# Substitutions in a minibinder against SecB

The target is the protein-export chaperone SecB from Lactobacillaceae.

Target sequence: MTKDSKEKSRETVIKLVSYRVKDVSYHRYLSVSDYEKVDEDLKKPTINMQYGISEDAKHGKAEMSAHIVKPDQQQVGDITVVGFFDFRSDVTDFEQKKKLLAINGGAMLYPYLRATVSMVTALDNPDTTVLPTLNFVEQFEELNFKTTTSKFK

Starting binder sequence: GEEEERRRVRRLEELLRRIFELERRIYRLARRGDRGEEYRRLVRELHRVILEYDEVRAQLYQNGGPESRELQEMEAFLQREMDRFEEEQRRERQ

All structures and outcomes described here are computed predictions, and none has been tested experimentally.

## Trial 1: L46F and G65L

Substituting L46F in binder helix 2 and G65L in the following loop is predicted to be deleterious. In the parent sequence, the best design so far, L46 has no steady target contact and G65 only grazes SecB N104. The variant cannot be placed confidently on SecB, so neither larger side chain can be singled out. Both are dropped.

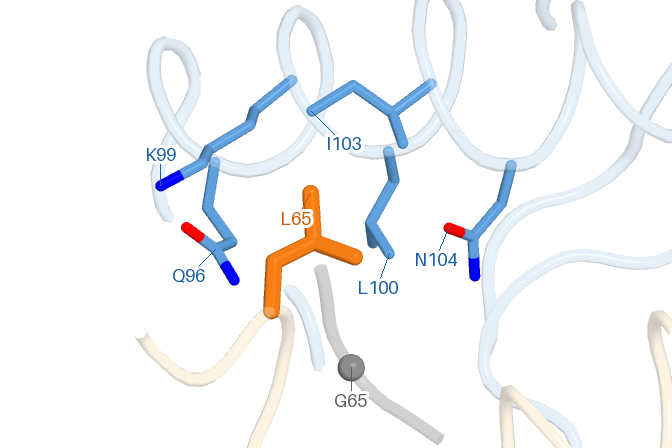
G65L, with the old residue in gray, the new one in orange, and SecB Q96, K99, L100, I103 and N104 in blue. Only one of the repeated predictions is pictured each time, with dashes for its possible hydrogen bonds; the discussion ignores those that don't recur across predictions.

## Trial 2: G65L and E86R

Pairing G65L with E86R in helix 3 also ranks worse. Binder E86 makes no lasting contact with SecB, and the variant has no reliable binding pose. G65L is common to both trials, but neither tests it alone. The parent sequence stands.

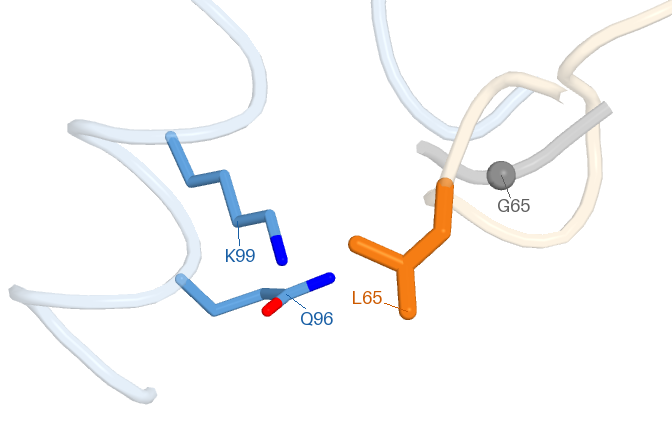
G65L near SecB Q96 and K99.

## Trial 3: R93V

R93V, at the end of helix 3, is disfavored by the calculation. Binder R93 has no steady partner on the target, so the contacts do not explain why the pose becomes uncertain. Arginine stays.

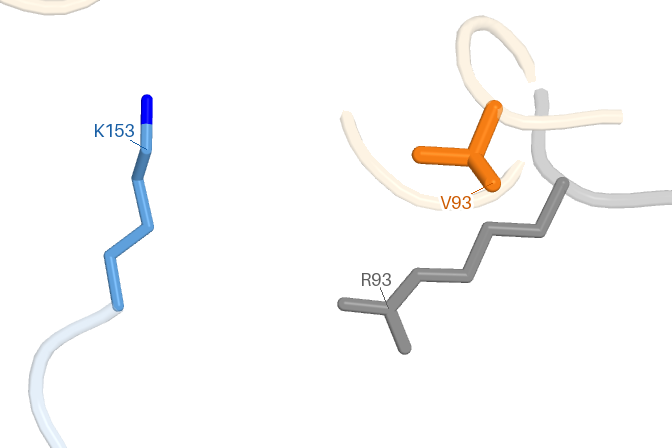
R93V shown with SecB K153.

## Trial 4: Y39E and A58L

Together, Y39E and A58L in helix 2 are expected to hurt. Binder Y39 lightly touches SecB D127, and binder A58 brushes SecB A107. Glutamate might repel the aspartate, or leucine might crowd the interface, but without a trustworthy pose these remain guesses. Neither is kept.

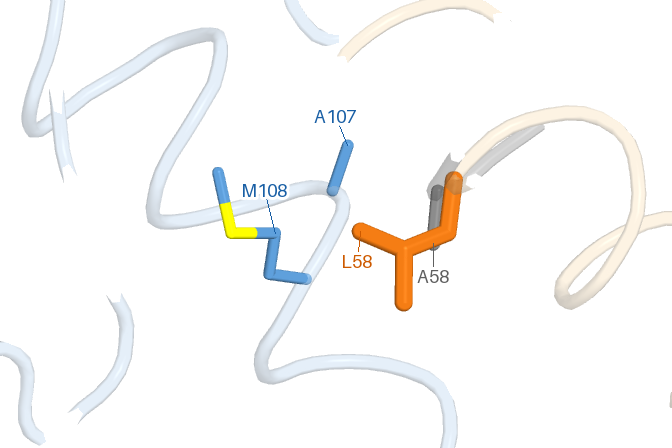
A58L laid onto the parent's pose, beside SecB A107 and M108.

## Trial 5: R57K

Predicted binding is weaker with R57K in helix 2. Binder R57 hydrogen-bonds to the backbone of SecB L134 and rests against SecB F136, whereas the lysine variant finds no convincing pose. Lysine preserves the charge, which suggests that arginine's longer reach or flat guanidinium group matters.

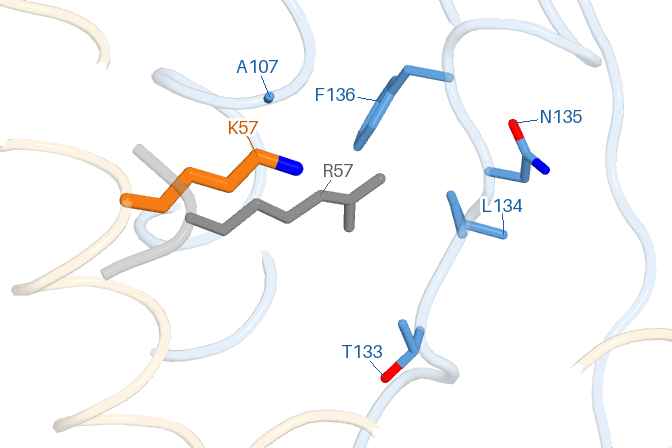
R57K laid onto the parent's pose, with SecB A107 and T133 through F136.

## Trial 6: R57L

R57L is likewise predicted to be deleterious. Leucine's side chain cannot donate the hydrogen bond to SecB L134, and the variant's placement is uncertain. Apparently neither charge nor hydrophobicity alone replaces arginine, which remains in the parent sequence.

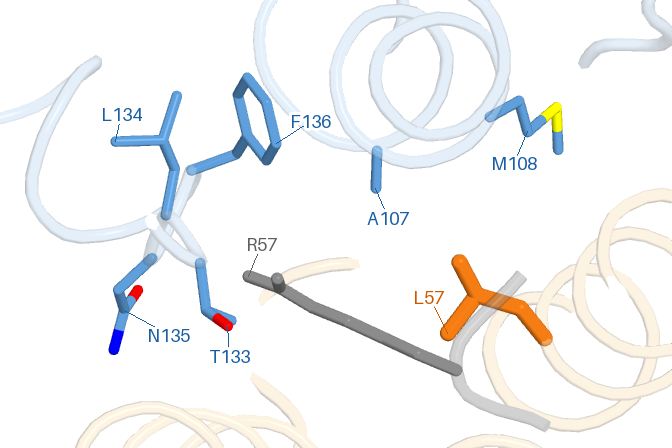
R57L among SecB A107, M108 and T133 through F136.

## Trial 7: G64N and E86R

Combining G64N in the loop with E86R in helix 3 ranks far better. Binder position 64 keeps its backbone hydrogen bond to SecB N104, and position 86 still lacks a steady target contact, so these contacts do not account for the gain. Asparagine may restrict a flexible loop, or the charge reversal may improve electrostatics, but neither effect is isolated. Both substitutions enter the parent sequence.

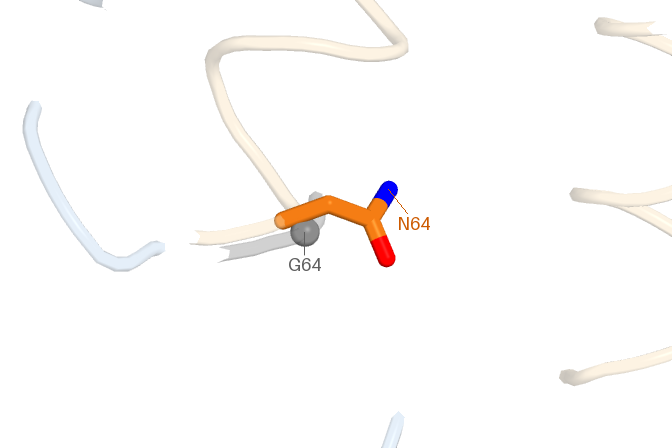
G64N, with no SecB residue close enough to be drawn.

## Trial 8: Y27R

Y27R in helix 1 ranks worse than the new parent sequence and is discarded. Neither residue engages SecB consistently. The cost may lie in the binder's own fold, but the interface offers no explanation.

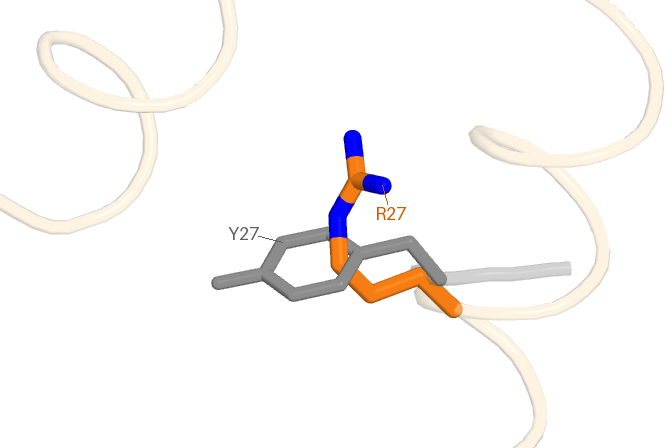
Y27R, with the old binder laid onto the new pose and no SecB residue near enough to draw.

## Trial 9: Y61F and G65T

Y61F in helix 2, with G65T in the loop, is strongly disfavored by the calculation. Binder Y61 lies against SecB N104 and A107 and makes a backbone hydrogen bond to N104, while binder G65 skims SecB V13, L100 and N104. No dependable pose remains. Losing the tyrosine hydroxyl or forcing a beta-branched residue into the loop could be responsible, and both changes are rejected.

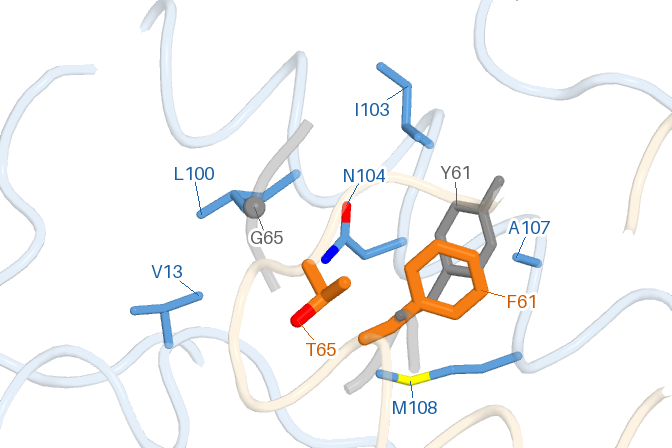
Y61F and G65T with SecB V13, L100, I103, N104, A107 and M108.

## Trial 10: P66Y

The loop substitution P66Y is expected to hurt. Binder P66 sits against SecB K99, L100 and I103. Tyrosine retains these partners, reaches SecB Q96 and adds a backbone hydrogen bond to SecB N104. However, binder Q62 loses its packing with SecB T12, and binder E67 loses its salt bridge with SecB K99. Proline's rigid ring may hold these neighbors in place, and it is retained.

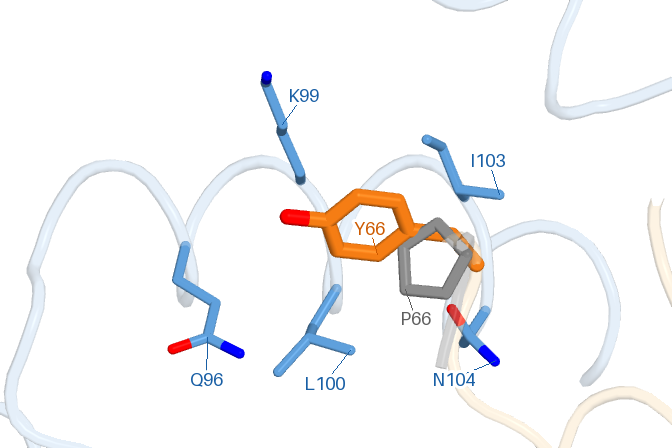
P66Y beside SecB Q96, K99, L100, I103 and N104.

## Trial 11: E75Y

Predicted binding is much weaker with E75Y in helix 3. Binder E75 leans on SecB V137, a reminder that charged side chains also offer packing surface. A bulky ring may not fit there, although the variant's pose is too uncertain to show this. Glutamate stays.

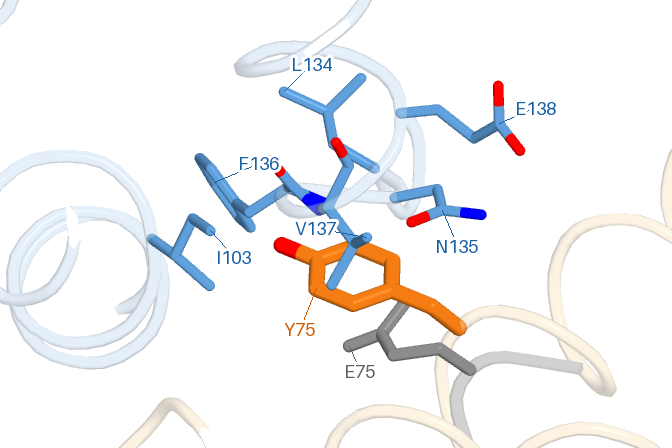
E75Y laid onto the parent's pose, with SecB I103 and L134 through E138.

## Trial 12: L46F and Y53Q

The helix 2 pair L46F and Y53Q is predicted to be beneficial. Binder F46 reaches SecB V130, where leucine made no steady contact. Binder Q53 gives up tyrosine's packing against SecB T133 and only grazes SecB R114. Elsewhere, binder F20 now meets SecB T133, binder M82 meets SecB N135, and binder E70 forms a salt bridge with SecB R10.

A larger hydrophobic ring plausibly suits the valine, while the smaller residue at 53 may let the helices settle differently. The credit cannot be divided, and both substitutions are carried forward.

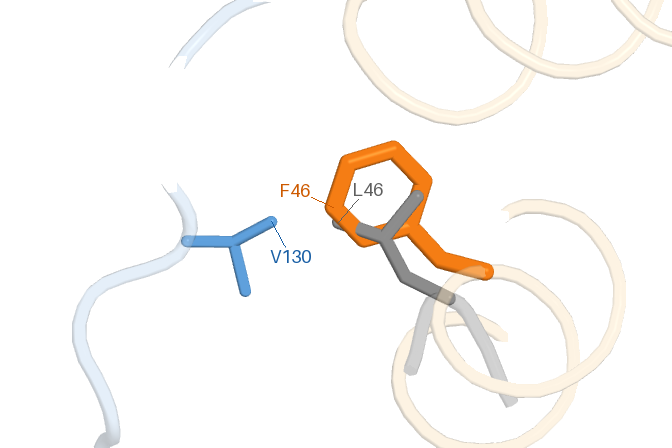
L46F next to SecB V130.

## Trial 13: E75Y

On the updated parent sequence, E75Y again ranks far worse. Glutamate still contacts SecB V137, and the tyrosine variant again cannot be positioned reliably. The same result in two backgrounds suggests that tyrosine suits this position poorly.

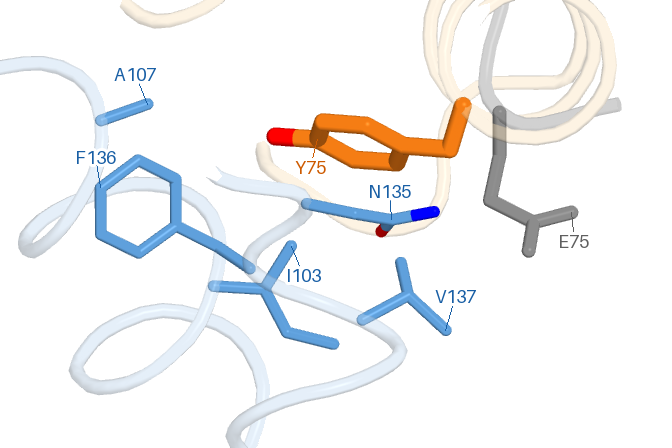
E75Y laid onto the parent's pose, near SecB I103, A107, N135, F136 and V137.

## Trial 14: Y39N and R57K

Y39N with R57K is predicted to be strongly deleterious. By now binder Y39 hydrogen-bonds to SecB D127, a contact the shorter asparagine loses. Binder K57 merely brushes SecB T133 and L134, without arginine's hydrogen bond or its packing against SecB F136.

Binder F20 and L78 also lose SecB T133 and N135, respectively, and binder E75 shifts from SecB V137 to N135. The result agrees with trial 5, though Y39N may add to the cost. Neither is kept.

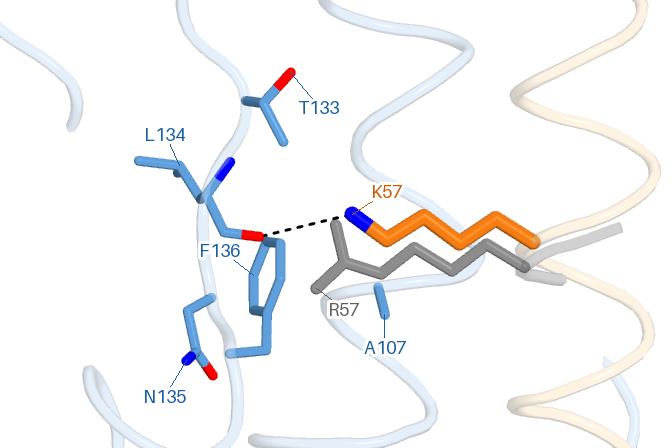
R57K with SecB A107 and T133 through F136.

## Trial 15: A58V and Q62V

The calculation disfavors A58V with Q62V, both in helix 2. Each position still touches SecB M108, and V62 preserves both the packing against SecB T12 and the backbone-to-backbone hydrogen bond with SecB V13. Binder L78 even gains a contact with SecB T133. The contacts leave the result unexplained, though valine's low helix propensity is a possible cause. The parent sequence is unchanged.

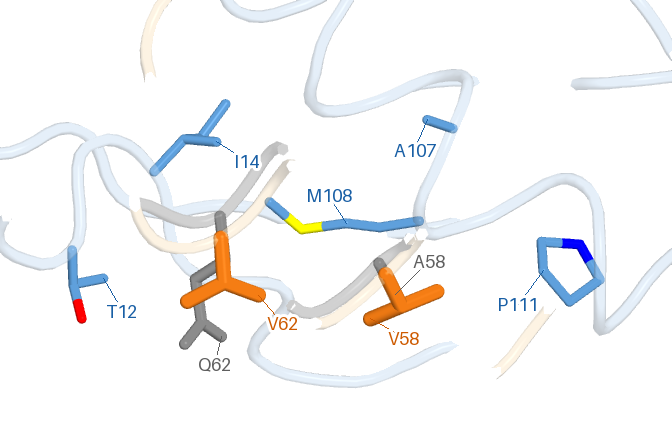
A58V and Q62V with SecB T12, I14, A107, M108 and P111.

## Trial 16: G65L

With G65L alone, predicted binding is stronger, and the substitution is kept. Where glycine only skimmed the surface, leucine nestles against SecB V13 and L100, and binder P66 gains packing with SecB N104. Leucine probably covers a hydrophobic patch that glycine leaves open.

That benefit appears to depend on context, since G65L was part of the disfavored pairs in trials 1 and 2. This design contains both substitutions from trial 1, now accompanied by Y53Q, G64N and E86R.

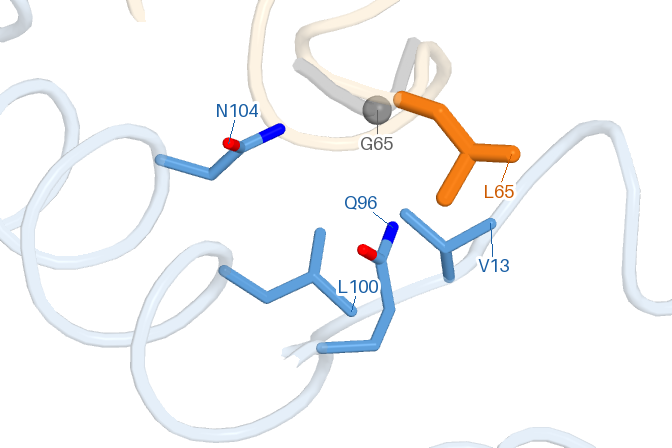
G65L beside SecB V13, Q96, L100 and N104.

## The final design

The trial 16 design is the best overall and ranks far better than the start, with a confidently predicted interface. It carries L46F, Y53Q, G64N, G65L and E86R.

Final binder sequence: GEEEERRRVRRLEELLRRIFELERRIYRLARRGDRGEEYRRLVREFHRVILEQDEVRAQLYQNNLPESRELQEMEAFLQREMDRFREEQRRERQ

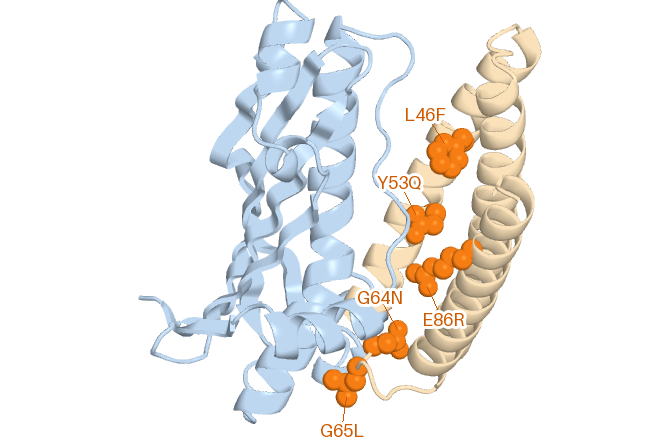
The whole final complex, with SecB in pale blue, the binder in pale orange, and side chains that differ from the start as orange spheres.

## What SecB wants from a binder

Along binder helix 2, the predictions favor arginine at 57 to engage SecB L134 and F136. Nearby, hydrophobic F46 meets SecB V130, I50 rests against SecB R114, and acidic D54 forms a salt bridge with that arginine, although positions 50 and 54 were never varied. Small A58, aromatic Y61 and polar Q62 extend the interface across SecB N104, A107, M108 and T12.

In the loop, the predictions favor proline at 66 and, in the final background, leucine at 65, together covering SecB V13, L100 and I103. Acidic binder E67 pairs with SecB K99. In helix 3, glutamate is preferred at 75, against SecB V137, while binder L78, Q79 and M82 surround SecB N135. The gains from G64N with E86R, and from L46F with Y53Q, are supported only as pairs.

The calculations argue against lysine or leucine at 57, tyrosine at 66 or 75, paired valines at 58 and 62, and Y61F with G65T. They also disfavor Y27R and R93V, so a position without steady target contacts is not automatically free to change.